# Side-chain recognition at the surface of a Streptomycetaceae STAS domain

The target was a STAS domain-containing protein from Streptomycetaceae, and the binder was a helical miniprotein of 64 residues.

Target sequence: MFLVTARVPARALTAGEALDDRIRRVVTSEDRLEHLHLSLAADGDAQLVLFLGHVDAARTEEAAVLLVARALRPSPATTAIVWEPAVPLPLAMERLGLVPADRELPSQDPDSP

Starting binder sequence: PSEEDRKAERFERSNPGPIAIFDRMGVDAIREMVKDRPDLLLLAKAQASAYLEYKRVKAARAAQ

The predicted pose of the binder on its target:
């Protein structure tokens, strides 16, 4: 299973229809969609993460691009989507930024003489 | 077994490390962290979201 990340510009998003609802409406079993996560940035861009059950990164990236292109049709805005390389599961928790207090480097003592 | 159940099972098999860490944190702590930390990495939020969906499905199954 792989994760594929996309940033979808706000101008590509359809008013009154959530992108995740559009994706679920067009998905088929061949896409192998396991989960999706949608987060809206402050500027209105969508941050999308797709969990796809393909065997390698290349197939995953292709499937993700085709799925989102179907979800956004007839919009030409699919060319403005910024894709990141697919990453395999599982991910280490330190790489996710959810883990221990030492993920922040100890700062210099701010009240030091 | 529903498709949702099969997805939860695949998630469990594919993510033993993340699940162990999330189980130690607890669902309530994860919900608050995702809600209150807009600066968290996108992949961290996405995997936390997938874990919360997995737990929801498992809880619903256990109630049957």
């Amino acid at each position: 299973m792989f994760l594929v990340t996309a940033r979808v510009p706000a101008r590509a998003l359809t008013a009154g229809e959530a992108l995740d609802d559009r994706i679920r409406r067009v998905v088929t079993s061949e896409d192998r969609l396991e989960h999706l996560h949608l987060s809206l940035a402050a500027d209105g861009d969508a941050q999308l993460v797709l969990f796809l059950g393909h065997v390698d990164a290349a197939r995953t990236e292709e499937a993700a691009v085709l799925l989102v292109a179907r979800a956004l049709r007839p919009s030409p805005a699919t060319t403005a989507i910024v894709w990141e390389p697919a990453v395999p599961l599982p991910l280490a928790m330190e790489r996710l930024g959810l883990v221990p207090a030492d993920r922040e480097l100890p700062s210099q003592d701010p009240d030091s003489p | 077994p529903s498709e949702e159940d099969r997805k939860a099972e695949r998630f469990e098999r594919s993510n033993p490390g993340p699940i162990a860490i999330f189980d130690r944190m607890g669902v309530d702590a994860i919900r608050e962290m995702v809600k209150d930390r807009p600066d968290l990495l996108l992949l961290a939020k996405a995997q936390a979201s997938a874990y919360l969906e997995y737990k929801r499905v498992k809880a619903a199954r256990a109630a049957q």

The target's site had two parts. Its strands presented hydrophobic Leu3, Val49 and Phe51 alongside polar Glu34, His35 and His37, while a helical stretch and loop supplied Leu89, Met93, Leu96 and Leu98. The binder's fourth helix spanned both parts.

None of these binders was made or assayed, and all structures and outcomes are computed predictions. Each trial mutated the baseline, the best design up to that point, and its mutations were carried forward only if the variant ranked better.

## 1. Lys45 to Glu

Lys45, in the binder's fourth helix, only grazed the target's His37. With Glu in its place, the design ranked far better and became the baseline.

Glu45 touched His37 just as lightly. Elsewhere, binder Ile21, Met25 and Ile30 gained contact with the target's Leu98, while binder Leu43 left the target's Val49. The charge reversal may have altered local electrostatics or helix packing, but the contacts at position 45 did not explain the gain.

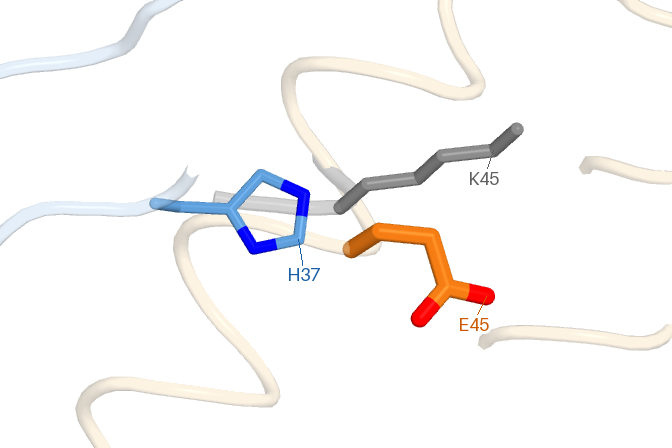
Lys45 to Glu beside His37, with the old side chain in gray, the new one in orange and target residues in blue. Each close-up shows one of several predicted models, with close polar atoms joined by dashes; a bond that most other predictions lack is treated as absent in the text.

## 2. Leu43 to Ala and Ala44 to Val

These neighbors in the fourth helix rested against the target's Arg95 and Leu96, respectively. Mutating both was predicted to be severely damaging.

The model could no longer place the binder with confidence. Shortening Leu43 may have removed useful hydrophobic surface, and β-branched Val is less suited to a helix than Ala, but the two effects could not be separated.

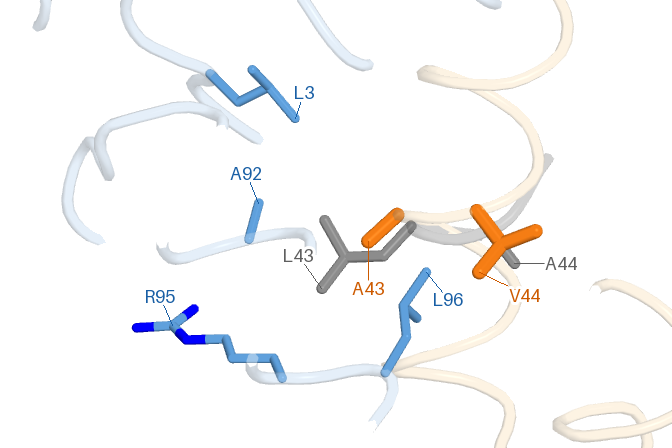
Leu43 to Ala and Ala44 to Val, overlaid on the earlier pose near target Leu3, Ala92, Arg95 and Leu96.

## 3. Ala50 to Arg

The binder's Ala50 lay against target His35 and Phe51, with a backbone hydrogen bond to His35. By the model, the Arg variant was much less likely to bind.

No reliable binding arrangement emerged. A long, charged side chain was probably hard to accommodate where a methyl group had met two aromatic rings.

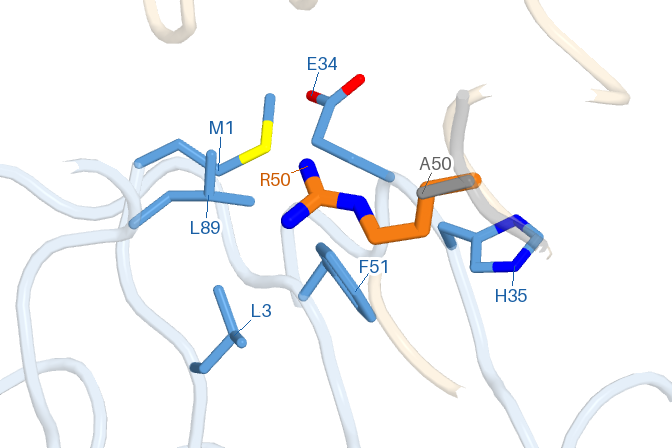
Ala50 to Arg, superimposed on the earlier pose near target Glu34, His35 and Phe51.

## 4. Ala46 to Tyr

One helical turn earlier, the binder's Ala46 nestled among target His37, Val49 and Phe51. Tyr at this position ranked far worse.

The complex again lacked a dependable pose. The helix seemed to approach the strands too closely here to leave room for a phenol ring.

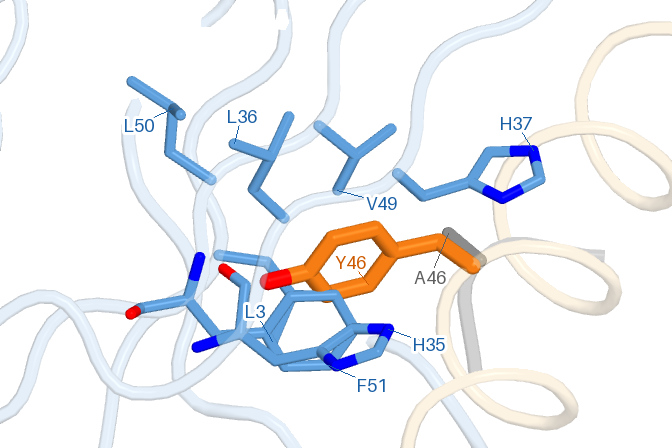
Ala46 to Tyr, overlaid on the earlier pose among target His35, His37, Val49 and Phe51.

## 5. Lys7 to Arg and Gln47 to Phe

Lys7, in the binder's first helix, hydrogen-bonded to the backbone of target Leu33. Binder Gln47 touched the target's Leu3, Ala92 and Met93 and hydrogen-bonded to the backbone of the latter two. The pair of mutations was predicted to be advantageous, and both entered the baseline.

Arg7 lay against target Glu34. Phe47 gave up the hydrogen bonds but reached target Leu3, Phe51, Leu89, Ala92, Met93, Leu96 and Leu98. An aromatic ring plausibly suited this nonpolar hollow better than an amide, although Arg7 may also have contributed.

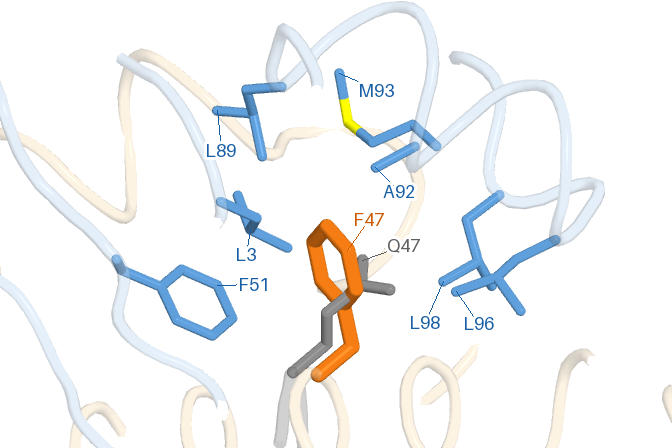
Gln47 to Phe among target Leu3, Phe51, Leu89, Ala92, Met93, Leu96 and Leu98.

## 6. Ala50 to Leu and Glu53 to Arg

Binder Ala50 still met target His35 and Phe51, while Glu53, a turn further on, merely brushed His35. The double mutant ranked worse than the baseline.

Leu50 preserved the contacts of Ala, and Arg53 added hydrogen bonds to the target's His35 and Glu34 backbone. Crowding at position 50, or the cost of immobilizing a flexible Arg, may have outweighed the new bonds.

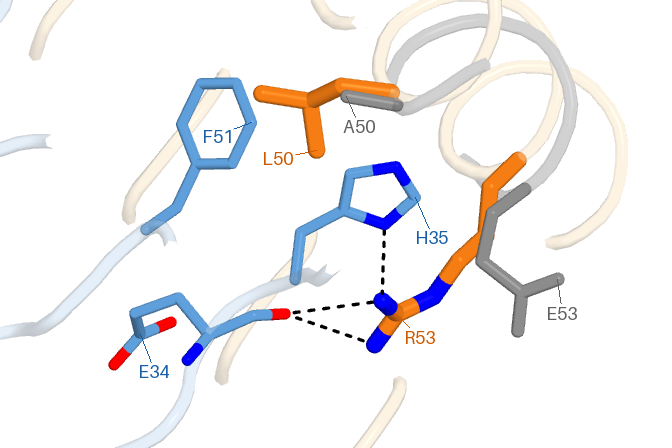
Ala50 to Leu and Glu53 to Arg beside target Glu34, His35 and Phe51.

## 7. Leu40 to Met and Glu53 to Met

Leu40, early in the binder's fourth helix, leaned on target Arg95 and Leu96, and Glu53 made only glancing contact with target His35. The model judged the variant more likely to bind, so both methionines were kept.

Met40 touched Leu96 alone, and Met53 had no lasting partner on the target. Binder Ser14, Asn15 and Leu43 picked up target Met1, Leu89 and Leu3, respectively, while Phe47 and Pro18 lost some contacts. A subtle reseating may have helped, but neither mutation offered a direct explanation.

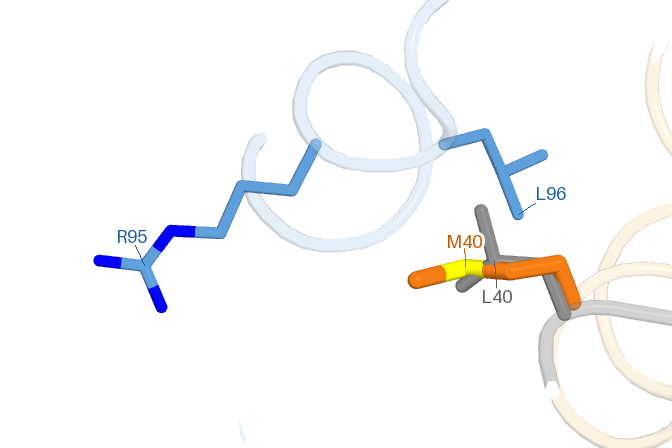
Leu40 to Met next to target Arg95 and Leu96.

## 8. Leu43 to Ser

In the new baseline, the binder's Leu43 rested on target Leu3. Substituting Ser was predicted to be damaging.

Ser43 scarcely reached target Leu3 or Leu96, and the binder shifted, losing its contacts with target Met1 through Ser14 and Leu89 through Asn15. A small polar group was probably a poor replacement on this hydrophobic surface, consistent with the result when Ala occupied the position in trial 2.

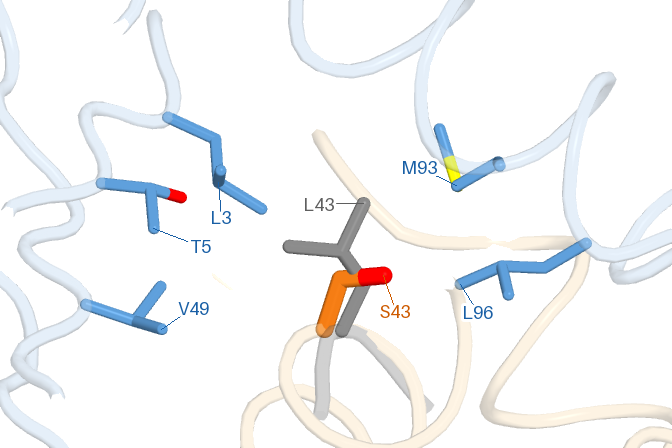
Leu43 to Ser near target Leu3, Thr5, Val49, Met93 and Leu96.

## 9. Ile30 to Lys and Ala46 to Leu

Ile30, in the binder's third helix, contacted target Leu98, and Ala46 faced target His37, Val49 and Phe51. Together the mutations ranked far worse.

The binder found no convincing pose. Leu46 may have overfilled the space, as Tyr apparently had, while Lys30 put a charge where a hydrophobic contact had been. Either could have been responsible.

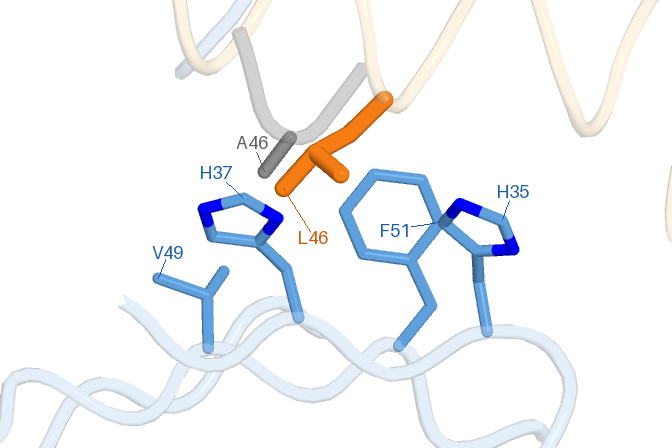
Ala46 to Leu against target His35, His37, Val49 and Phe51.

## 10. Ala46 to Asp and Ala50 to Ser

Both binder alanines touched target Phe51, with Ala46 also meeting His37 and Val49, and Ala50 meeting His35. This variant was far less likely to bind, according to the model.

Its position on the target was uncertain. Burying a carboxylate and a hydroxyl would cost favorable interactions with water, and both residues are poorer helix formers than Ala. Their separate contributions remained unknown.

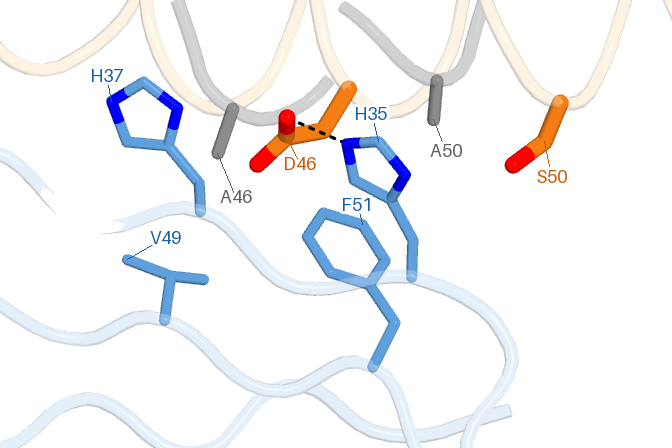
Ala46 to Asp and Ala50 to Ser facing target His35, His37, Val49 and Phe51.

## 11. Ala46 to Ser and Ala50 to Val

The same alanines, seated on the target's strands around Phe51, were replaced with residues of modest size. The predicted effect was strongly damaging.

Ser46 and Val50 nevertheless retained all the original partners, including the backbone hydrogen bond to target His35. Contacts alone did not account for the loss, which may have reflected a partly buried hydroxyl or β-branching within the helix.

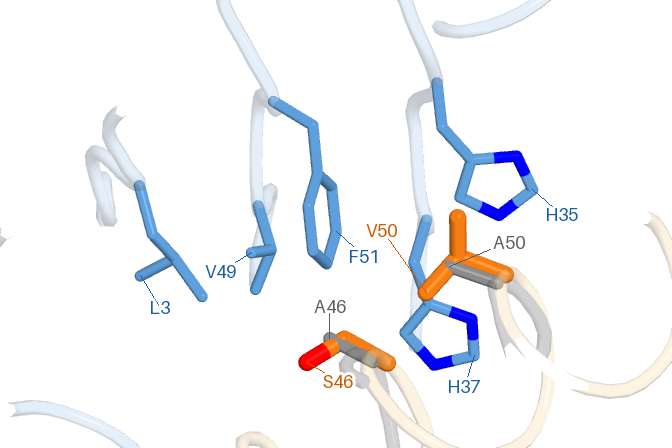
Ala46 to Ser and Ala50 to Val near target Leu3, His35, His37, Val49 and Phe51.

## 12. Arg10 to Glu and Ala46 to Ser

Arg10, in the binder's first helix, formed a salt bridge with target Glu34, while Ala46 sat against target His37, Val49 and Phe51. The resulting design ranked far below the baseline.

Glu10 remained beside Glu34, replacing the salt bridge with a presumably repulsive pairing. Ser46 kept its neighbors, and binder Ser49 gained a hydrogen bond to target His37. Because Ser46 had also been present in trial 11, the loss could not be assigned to the charge reversal alone.

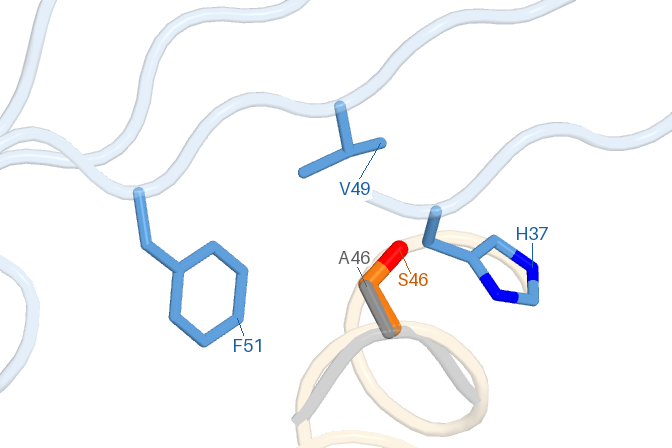
Ala46 to Ser beside target His37, Val49 and Phe51.

## 13. Leu43 to Met and Phe47 to Tyr

Binder Leu43 touched target Leu3, and Phe47 sat among target Phe51, Leu89 and Met93. By the model, these conservative mutations made binding less likely.

Met43 extended to target Ala92 and Leu96. Tyr47 gained target Leu96 and Leu98 but lost Phe51. Its hydroxyl may have been ill suited to the nonpolar hollow, or flexible Met may have fitted less well than Leu despite its longer reach.

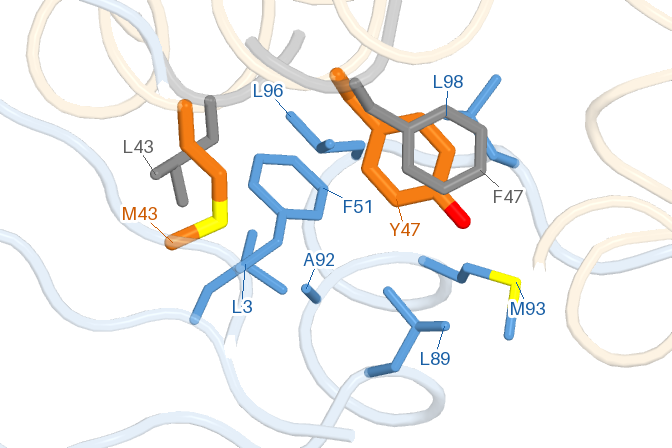
Phe47 to Tyr and Leu43 to Met among target Leu3, Phe51, Leu89, Met93, Leu96 and Leu98.

## 14. Arg7 to Asn

The binder's Arg7 lay alongside target Glu34. Changing it alone to Asn ranked much worse.

Asn7 still touched Glu34 and even hydrogen-bonded to its backbone. The loss suggested that a long, positive side chain was valuable near this acidic residue, even without a defined salt bridge. Asn's low helix propensity may have added to the cost.

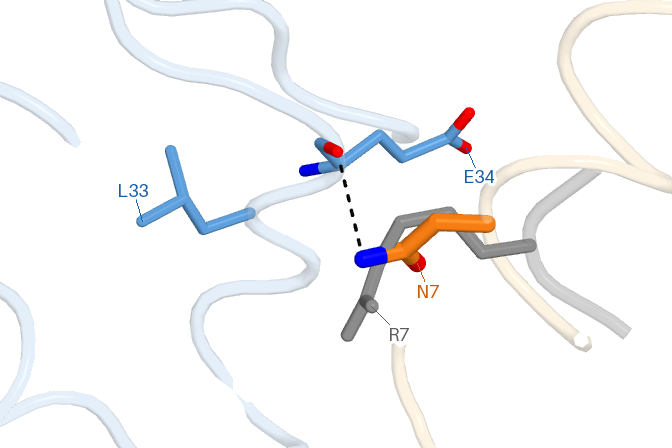
Arg7 to Asn beside target Leu33 and Glu34.

## 15. Pro18 to Leu

Pro18, near the start of the binder's second helix, fitted against target Pro90 and Met93. Leu was predicted to be highly damaging there.

Leu18 kept Met93 but exchanged Pro90 for Leu89, and binder Ser14 and Leu43 lost their target contacts. Proline's compact, rigid ring probably both shaped the beginning of the helix and matched the target's surface in a way that hydrophobicity alone could not.

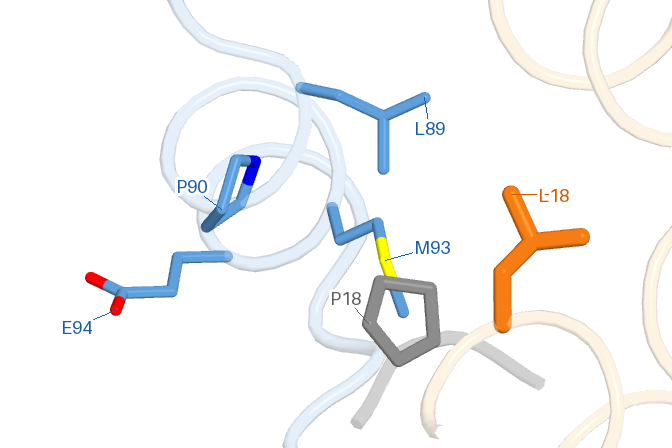
Pro18 to Leu near target Leu89, Pro90, Met93 and Glu94.

## 16. Phe47 to Gln and Met53 to Trp

Binder Phe47 engaged target Phe51, Leu89 and Met93, whereas Met53 made no persistent contact. Restoring the original Gln together with Trp53 left the design much less likely to bind in the model.

Gln47 recovered a hydrogen bond to the backbone of target Ala92 but did not touch Phe51. Trp53 settled against target His35. The result agreed with trial 5 in suggesting a preference for Phe at position 47, though neither trial isolated it.

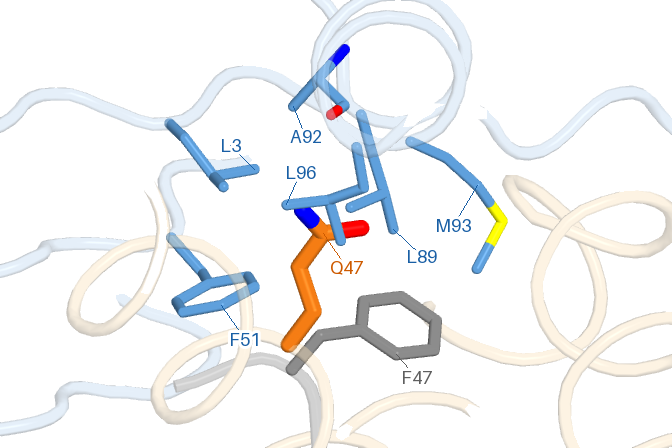
Phe47 to Gln among target Leu3, Phe51, Leu89, Ala92, Met93 and Leu96.

## 17. Arg24 to Tyr and Met40 to Phe

Arg24, in the binder's second helix, had no consistent target partner, and Met40 rested on target Leu96. The variant carrying both aromatic residues ranked far worse.

Tyr24 also stayed clear of the target. Phe40 contacted target Arg95 and Leu96, but the binder moved, and its Ser14, Asn15 and Leu43 lost their partners. The rigid ring at position 40 may have displaced the helix, although an effect of Tyr24 on the binder's fold could not be excluded.

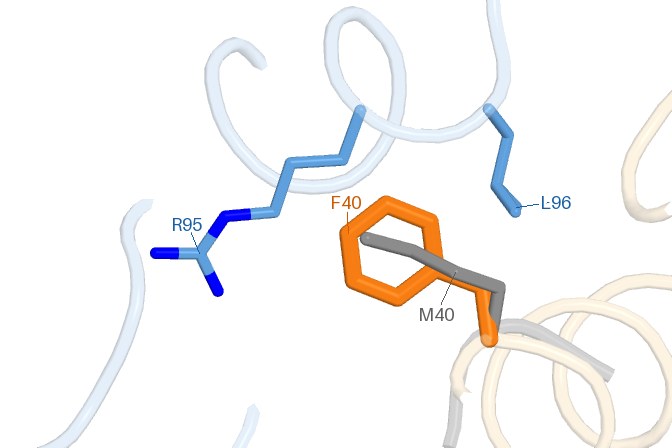
Met40 to Phe next to target Arg95 and Leu96.

## 18. Ser14 to Tyr and Phe47 to Met

Ser14, late in the binder's first helix, touched target Met1, while Phe47 occupied the hollow formed by target Phe51, Leu89 and Met93. The combination was predicted to be very damaging.

Tyr14 held no stable target contact. Met47 lost Leu89 but met target Leu3, Phe51, Ala92, Met93 and Leu96. A flexible chain may have filled the hollow less snugly than a flat ring, and Tyr14 may have shared the blame.

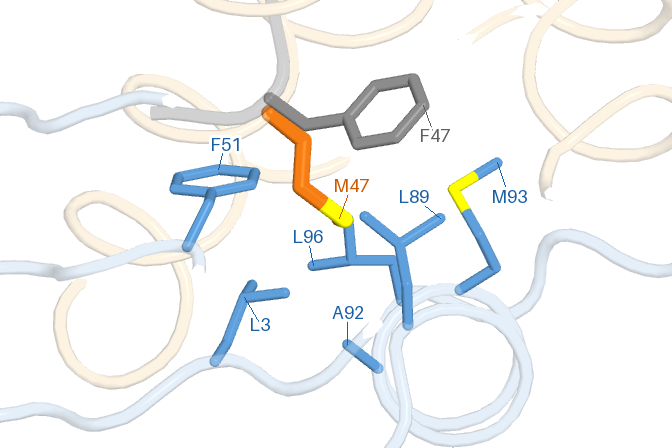
Phe47 to Met among target Leu3, Phe51, Leu89, Ala92, Met93 and Leu96.

## 19. Ile21 to Asp and Leu42 to Ala

Ile21, in the binder's second helix, contacted target Leu98, and Leu42, in the fourth, covered the target's Gln47 and Val49. With both mutations, the design ranked far worse.

Asp21 placed a charge against Leu98, and Ala42 only skimmed target His37, Ser39, Gln47 and Val49. Each mutation plausibly weakened hydrophobic packing, in unknown proportions.

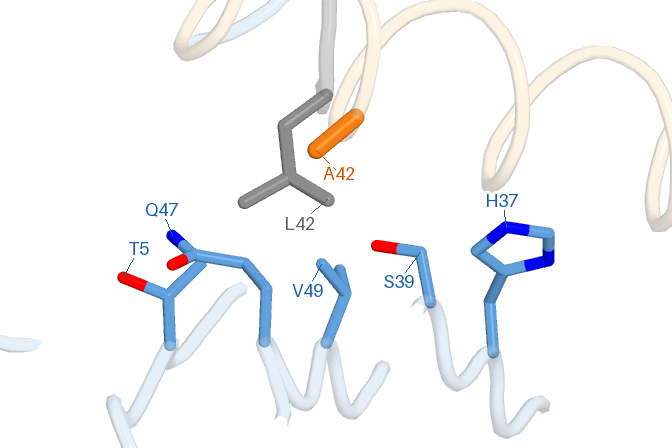
Leu42 to Ala near target Thr5, His37, Ser39, Gln47 and Val49.

## What the predictions favored at this site

The best design came from trial 7 and carried Lys7 to Arg, Leu40 to Met, Lys45 to Glu, Gln47 to Phe and Glu53 to Met. It ranked far better than the starting binder, with a confidently predicted interface.

Final binder sequence: PSEEDRRAERFERSNPGPIAIFDRMGVDAIREMVKDRPDMLLLAEAFASAYLMYKRVKAARAAQ

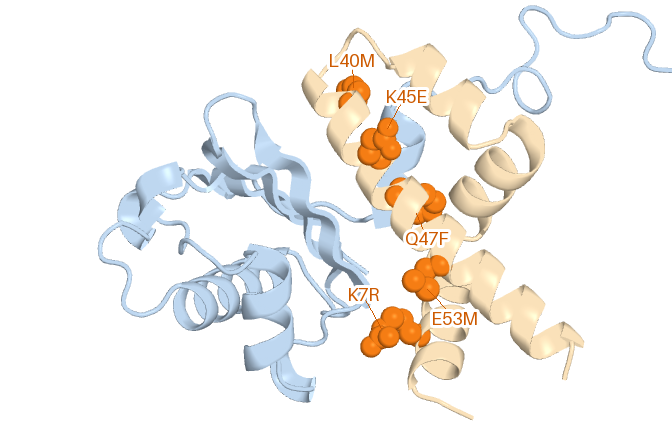
The final complex, with the target in pale blue, the binder in pale orange and side chains that differ from the start as orange spheres.

The predictions favored a fourth helix lying close to the target's strands, with Ala at binder positions 46 and 50 against target His35, His37, Val49 and Phe51. Every variant with a larger or more polar residue there ranked worse, although most carried a second mutation. Beside these alanines, the preferred designs placed Phe47 against target Phe51, Leu89 and Met93, with Leu42 and Leu43 covering nearby strand residues and Ser49 hydrogen-bonding to target His35.

Around this core, the model favored rigid Pro18 against target Pro90 and Met93, hydrophobic residues at binder positions 21, 30 and 33 around target Leu98, and Met40 on target Leu96. It also preferred positive Arg7 and Arg10 near target Glu34, and Glu over Lys at binder position 45, for reasons the contacts left open.

The predictions argued against bulk where the helix met the strands, polar groups on the hydrophobic patches, and loss of positive charge beside target Glu34. Extra contacts or hydrogen bonds were not enough to improve a design, and side chains matched to the local space and polarity generally ranked better.